A tryptophan, with leucines and arginines nearby, marks the helical site considered here on the DUF7079 family protein from Thiomonas sp. FB-6. The binder is a 78-residue minibinder that meets this site with its second and third helices.

Target sequence: MGTALSDERREDVWEALSDAFIDNEVHYEFIARRIVGVPVAELKEIFFTEVAPYCGQNLLTVIPPIWAGFDRQRLVENIRAMQARGRRCLLARWRMRCSMAFCRIHFRGIWARIEAELGKKMAAPYAEHSPDG

Starting binder sequence: NDFLRIAVRILREGGPDPEFFYFLMQALLDQIERLGLENDPEVLKLLEELFPAFEKMYESSDPDHERRRRRRRRRRRR

Folding the sequences together gives this model.
Amino acid sequence: MGTALSDERREDVWEALSDAFIDNEVHYEFIARRIVGVPVAELKEIFFTEVAPYCGQNLLTVIPPIWAGFDRQRLVENIRAMQARGRRCLLARWRMRCSMAFCRIHFRGIWARIEAELGKKMAAPYAEHSPDG
Amino acid sequence: NDFLRIAVRILREGGPDPEFFYFLMQALLDQIERLGLENDPEVLKLLEELFPAFEKMYESSDPDHERRRRRRRRRRRR
């Protein structure tokens, strides 16, 4: 329950979070809508340790090549490849730890926007039309 | 190796821009790989010592540093 997403659900989360790293207008409400139901702490860990290390590279270039959206199949393949390299190569593991630490600082603003949208949906899912208490 | 010792000293002392430390750590890891030292027991011991301190540095600088960085925006001067 708390720790185990299905492979399909985790891949859905990866795809949704990847939209935060395009070189275009980002609709954080749509990202949050696609991942509601997963514990926020788990989403935060997936964002910083699985998605940002790969997808964040797009925003670190002078002219980011991905502006319309990450291709789902390539996204999943590349994230899994990074995870596999970290399990098999000690130096790749250290590089990934370095990347994750950097991502926690560099991309914390992006996460904060996603987290804020998640908070709105969790706090008042049925009160969207009448928030008055 | 003098580069390794200098880089480790700078990383342990801390202080400056997190991006500088990120790139310095990447350069250290690149040099370790280039020299074939990834399995050297002394290098491994050093990495085990450095990484908690490195990760802690990023955690402790998060809230206040983020505000000052966004307000300052490193490219604002340009």

All structures here are computed, and the effect of each change is inferred from those predictions rather than measured. Each candidate is made from, and compared with, the working design, meaning the best binder so far. Changes are always to the binder.

Binder E38 lies in a loop and only grazes target L90. Does E38S sacrifice binding strength?

Prediction: No, strength is preserved. The binder shifts, the serine rests against target L91, and binder F54 leaves target A101. The glutamate seems dispensable, but with no clear gain, the change is not kept.

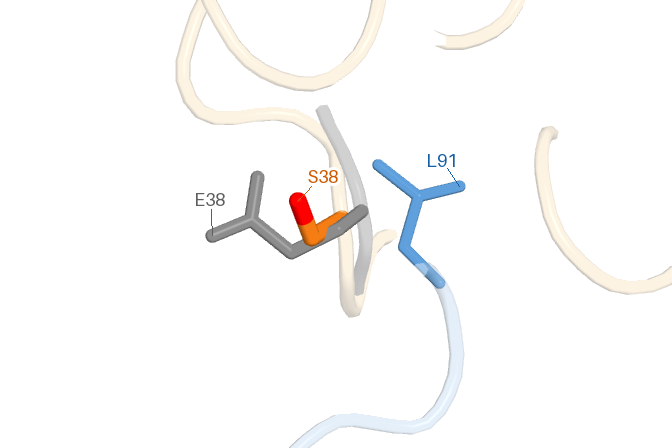
E38S beside target L91, with the old side chain in gray, the new one in orange and the target residue in blue. In every panel, a dashed line is a polar contact in that particular model; the description keeps to bonds found in a majority of the models.

Binder Y58, in helix 3, lies against target A101, F102 and I105. What does Y58A do to the strength of the complex?

Prediction: It strengthens the complex. Alanine still meets target A101 and I105, though not F102, and binder D62 gains a salt bridge to target K44. Removing the bulky ring probably lets this end of the helix settle more comfortably. Y58A enters the working design.

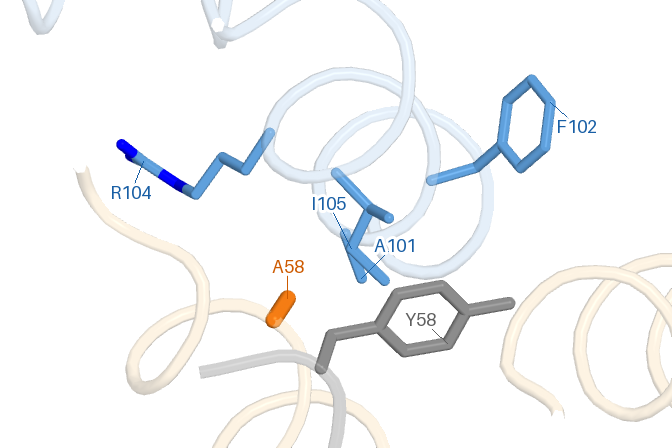
Y58A with target A101, F102, R104 and I105.

In helix 3, binder L47 contacts target W94, and binder E55 forms a salt bridge with target R97. What does L47S + E55R do to the interaction with the target?

Prediction: It loosens the interaction greatly. The binder can no longer be placed reliably, so its new contacts are unknown. Lost hydrophobic cover on the tryptophan and repulsion between arginines are both plausible causes, which this candidate cannot separate.

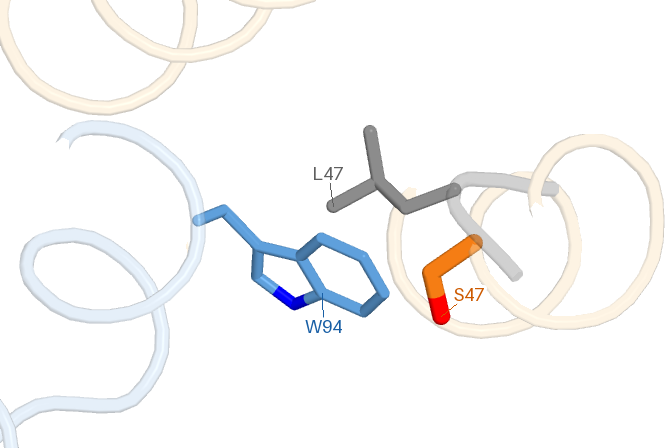
L47S with target W94.

Binder A58 sits against target A101 and I105. Does A58G sacrifice binding strength?

Prediction: No, strength is about the same. Glycine only brushes target I105 and R108, suggesting that being small matters more here than the contacts of alanine's methyl group. Alanine stays.

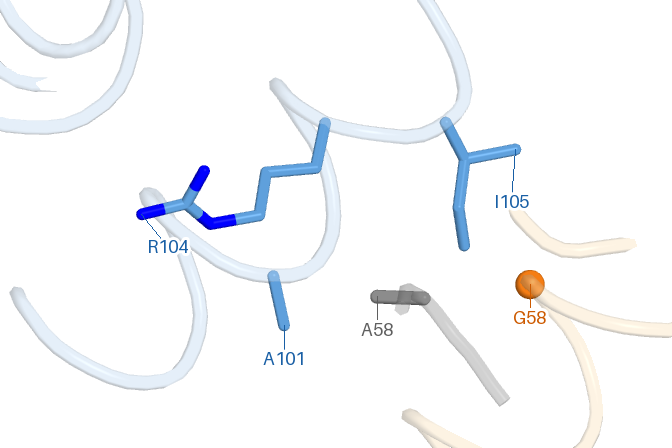
A58G near target A101, R104 and I105.

In helix 2, binder E19 touches target F102, while binder L29 lies across target L91, W94 and R95. What does E19S + L29F do to the strength of the complex?

Prediction: Nothing notable. The serine skims target F102 and H106. The phenylalanine keeps leucine's partners, adds target C98 and makes a backbone hydrogen bond with R95. Binder I32 and F54 pick up target L91 and I105 respectively, while binder Q26 loses target C98. Gains and losses may cancel, and neither change is kept.

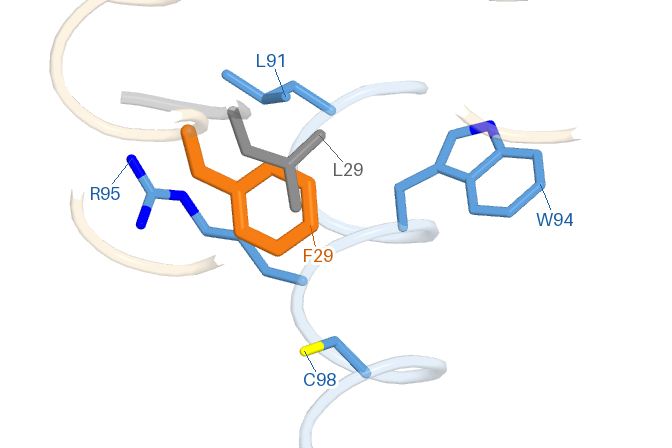
L29F among target L91, W94, R95 and C98.

Binder P18, in helix 2, rests on target I105. How does P18F affect the interaction with the target?

Prediction: It loosens the interaction. The ring reaches target A101 and F102 as well as I105, so the contacts alone do not explain the loss. Proline may shape the start of the helix better, or the larger residue may crowd it.

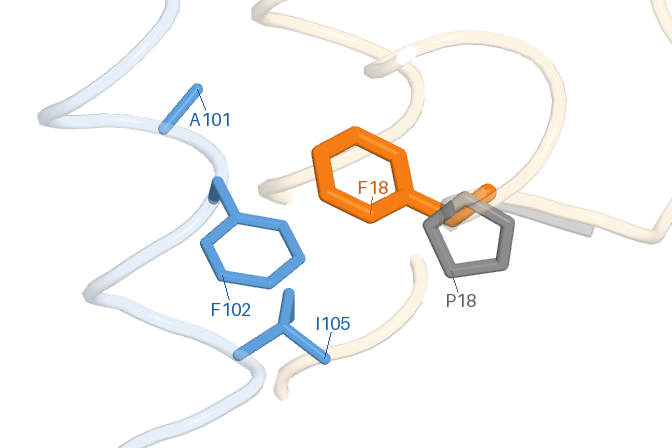
P18F with target A101, F102 and I105.

Also in helix 2, binder Q26 leans on target C98, and binder I32 just reaches target L91. Does Q26A + I32L sacrifice binding strength?

Prediction: No, strength is preserved. Alanine makes only glancing contact with target C98, and leucine finds no consistent partner. Neither original side chain appears essential, and the working design stays as it is.

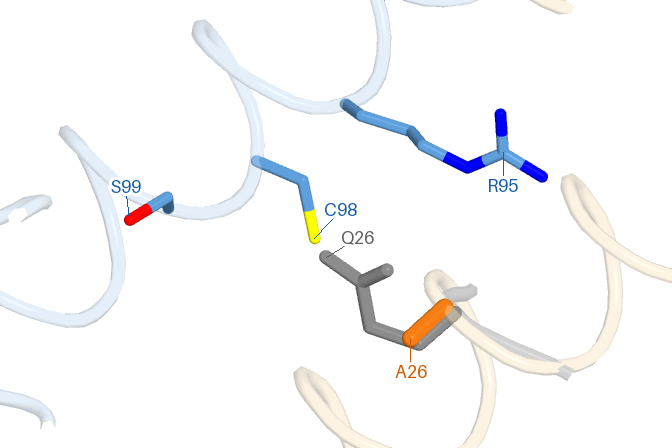
Q26A near target R95, C98 and S99.

Binder E33, in helix 2, touches target L91 and forms a salt bridge with R95, while binder E48, in helix 3, lies against target W94. What does E33N + E48F do to the strength of the complex?

Prediction: It weakens the complex. Asparagine still touches target L91 and phenylalanine meets W94, but the salt bridge is gone. Losing that charge pair is a likely cause, although the new ring could also contribute.

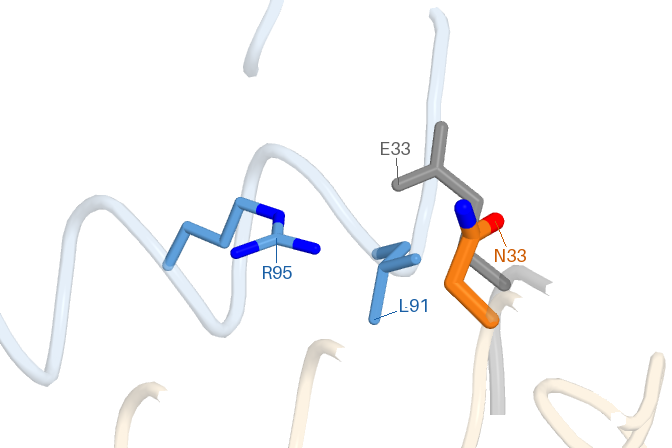
E33N beside target L91 and R95.

Binder Y22, in helix 2, covers target C98 and F102, and binder I32 grazes target L91. What does Y22F + I32K do to the interaction with the target?

Prediction: It loosens the interaction severely, leaving no trustworthy bound arrangement to inspect. The tyrosine hydroxyl may matter, or lysine may be unwelcome beside a hydrophobic patch bordered by arginines. Neither change can be blamed alone.

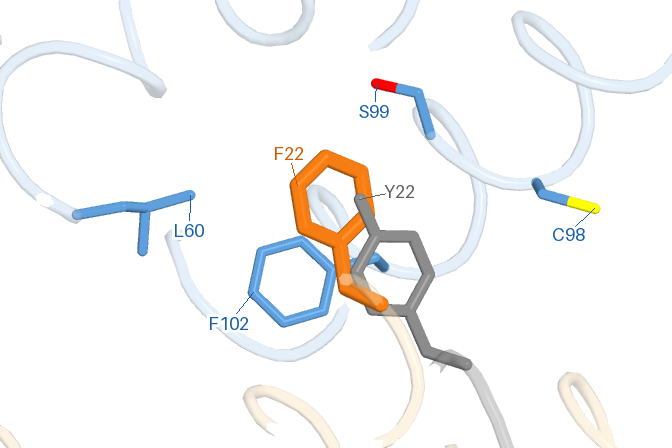
Y22F with target L60, C98, S99 and F102.

Binder E55 pairs its negative charge with target R97. Does E55K sacrifice binding strength?

Prediction: Yes, strength is sacrificed. The salt bridge disappears, and lysine only brushes target A101. The binder shifts so that its F23, F51 and E59 gain target L60, A101 and I105 respectively, while its P18 leaves target I105 and its Y22 and Q26 leave target C98. Reversing the charge probably removes an anchor that holds the helices in register.

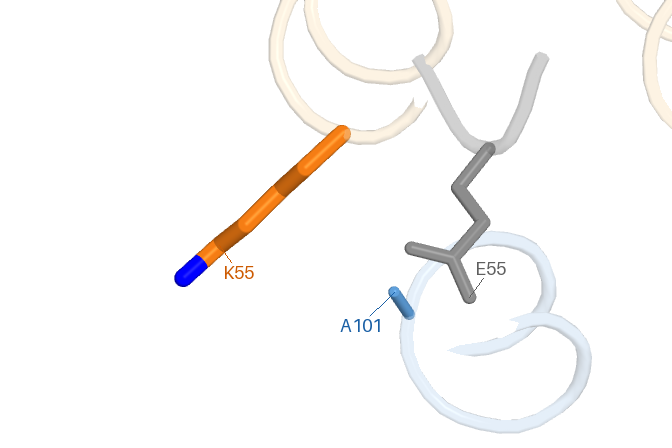
E55K near target A101.

Binder F54, in helix 3, sits against target C98, A101 and F102. What does F54M do to the strength of the complex?

Prediction: Nothing notable. Methionine retains target C98 and A101 but not F102, and binder E38 loses contact with target L91. A flexible hydrophobic side chain seems an adequate substitute for the ring, though phenylalanine stays.

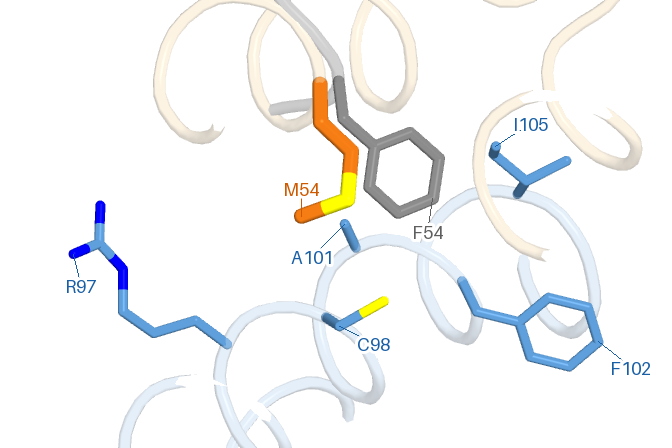
F54M with target R97, C98, A101, F102 and I105.

In the working design, the binder's loop residue E38 rests against target L91. How does E38Q affect the interaction with the target?

Prediction: The interaction holds, with no notable difference. Glutamine makes the same contact, as might be expected when the partner is a leucine with no use for a charge. The change is not kept.

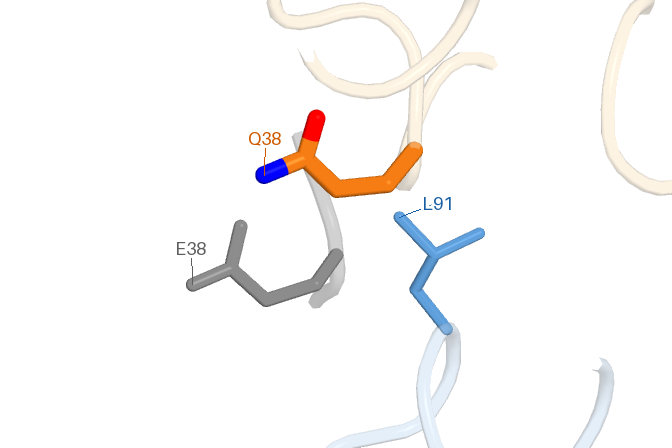
E38Q beside target L91.

Binder E55 still forms its salt bridge with target R97. Does E55R alone sacrifice binding strength?

Prediction: Yes, strength drops. Arginine finds no lasting contact, and the binder moves. Its I32 gains target L91, but its Y22 and Q26 lose target C98 and its A58 loses target A101. As with lysine, a positive charge seems unsuited to facing target R97. The loss is smaller than with L47S + E55R, suggesting that L47S does harm of its own in that pair.

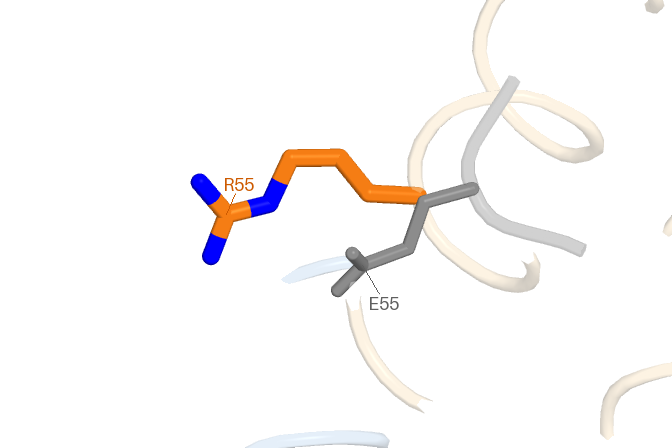
E55R, with no target residue close enough to be drawn.

Binder N39, in the loop, makes only faint contact with target L90. What does N39L do to the strength of the complex?

Prediction: Nothing notable. Leucine's contact with target L90 is just as faint, so this position is probably too peripheral to benefit from a hydrophobic side chain. Asparagine stays.

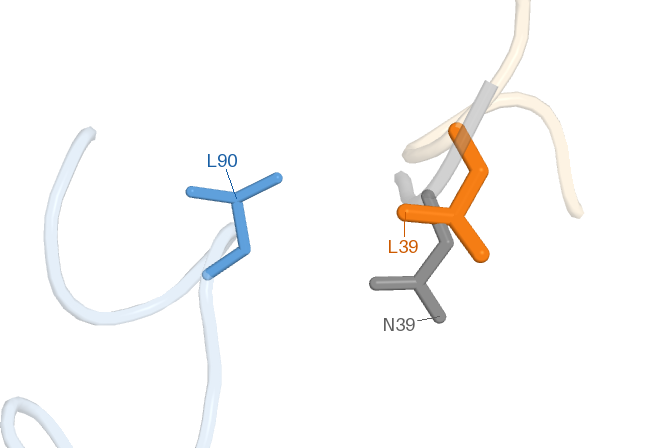
N39L near target L90.

Binder L47 lies against target W94. What does L47M do to the interaction with the target?

Prediction: It tightens the interaction greatly. Methionine keeps the contact, and binder V43 and L44 now join it on target W94. Meanwhile binder E48 leaves that ring, binder L44 leaves target L90, and binder Q26 leaves target C98. The unbranched, flexible methionine probably lets helix 3 fit more closely around the tryptophan. L47M enters the working design.

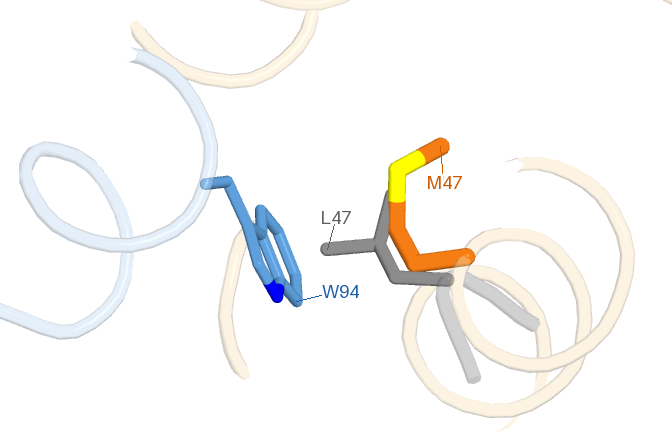
L47M against target W94.

In helix 3, binder L44 now touches target W94, and binder F51 spans target W94, R97 and C98. Does L44R + F51L sacrifice binding strength?

Prediction: No, strength improves. Arginine contacts both target L90 and W94, while leucine keeps all of phenylalanine's partners. The long arginine may cover more of the patch, and the smaller leucine may fit more easily beside the tryptophan, but their separate effects are unknown. Both are carried forward.

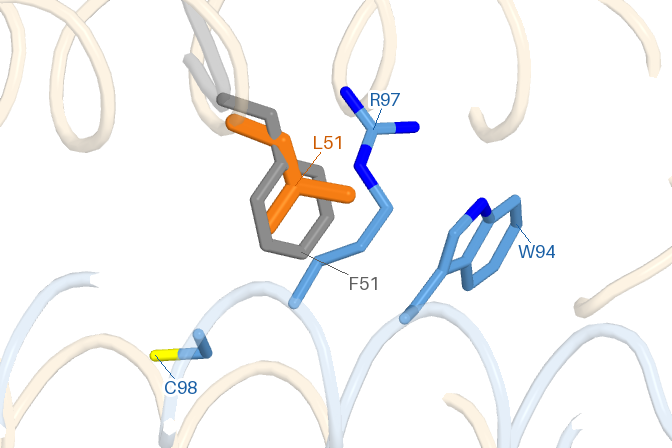
F51L with target W94, R97 and C98.

Binder E48 now has no consistent contact with the target. What does E48D do to the strength of the complex?

Prediction: Nothing notable. Aspartate also finds no partner, and shortening a side chain that is off the interface, while keeping its charge, probably alters little. Glutamate stays.

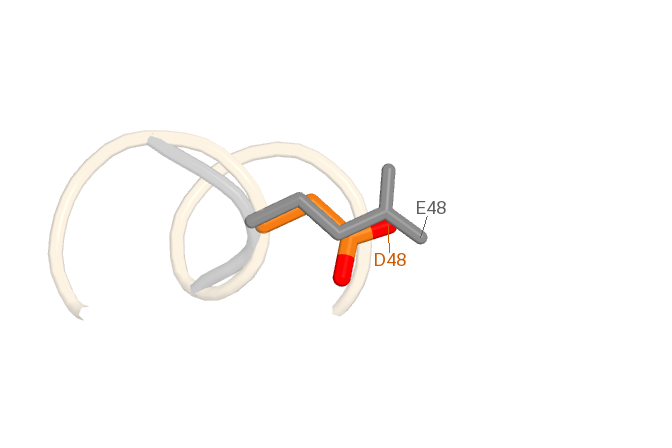
E48D, with no target residue near enough to be shown.

Binder A58 now nestles against target A101, R104 and I105. How does A58Y affect the interaction with the target?

Prediction: It loosens the interaction greatly. The restored tyrosine touches target A101, F102 and I105, but binder P18 loses target I105, binder E19 loses a hydrogen bond to target H106, and binder L51 loses target C98. The ring appears to prop both helices away from their preferred fit, consistent with alanine and glycine faring better here.

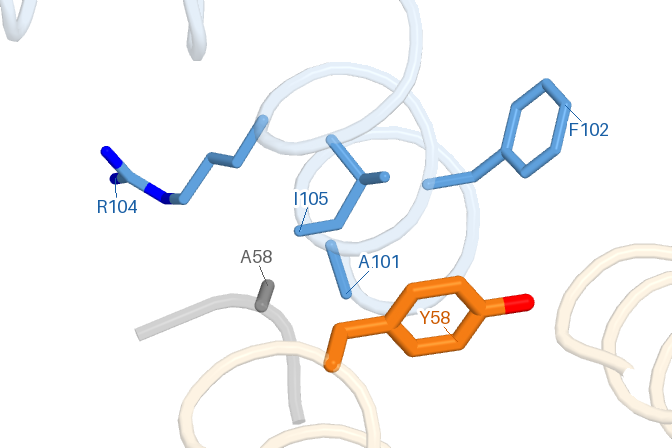
A58Y with target A101, F102, R104 and I105.

The best design overall carries L44R + L47M + F51L + Y58A. Its interface is modelled with confidence, and it is predicted to bind far better than the starting binder.

Final binder sequence: NDFLRIAVRILREGGPDPEFFYFLMQALLDQIERLGLENDPEVRKLMEELLPAFEKMAESSDPDHERRRRRRRRRRRR

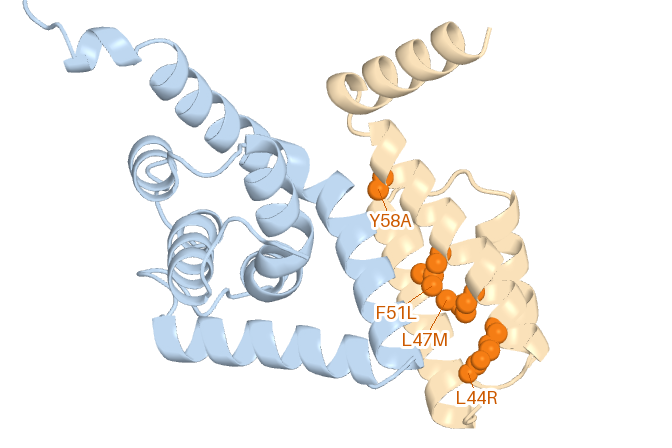
The whole final complex, with the target in pale blue, the binder in pale orange and the side chains that differ from the start as orange spheres.

What, then, does this target want from a binder?

The predictions favor a close, largely hydrophobic fit around target W94 and C98. Methionine at binder position 47 gives the clearest gain there, and R44 and L51 help as a pair. Binder Y22, M25, L29, V43 and F54 complete this surface, with methionine tolerated at 54. Opposite target A101 and I105, position 58 is best kept small, as alanine or glycine.

They also favor acidic side chains facing the target's arginines. The evidence is firmest for binder E55 with target R97. Binder D30 and E33 pair with target R95, although D30 is untested and E33 is changed only alongside another residue.

The changes to avoid, by these predictions, are a positive charge at binder position 55 and bulky rings at 18 or 58, along with the pairs Y22F + I32K and E33N + E48F, and probably serine at 47. The substitutions tried at loop positions 38 and 39 make little difference to the modelled binding.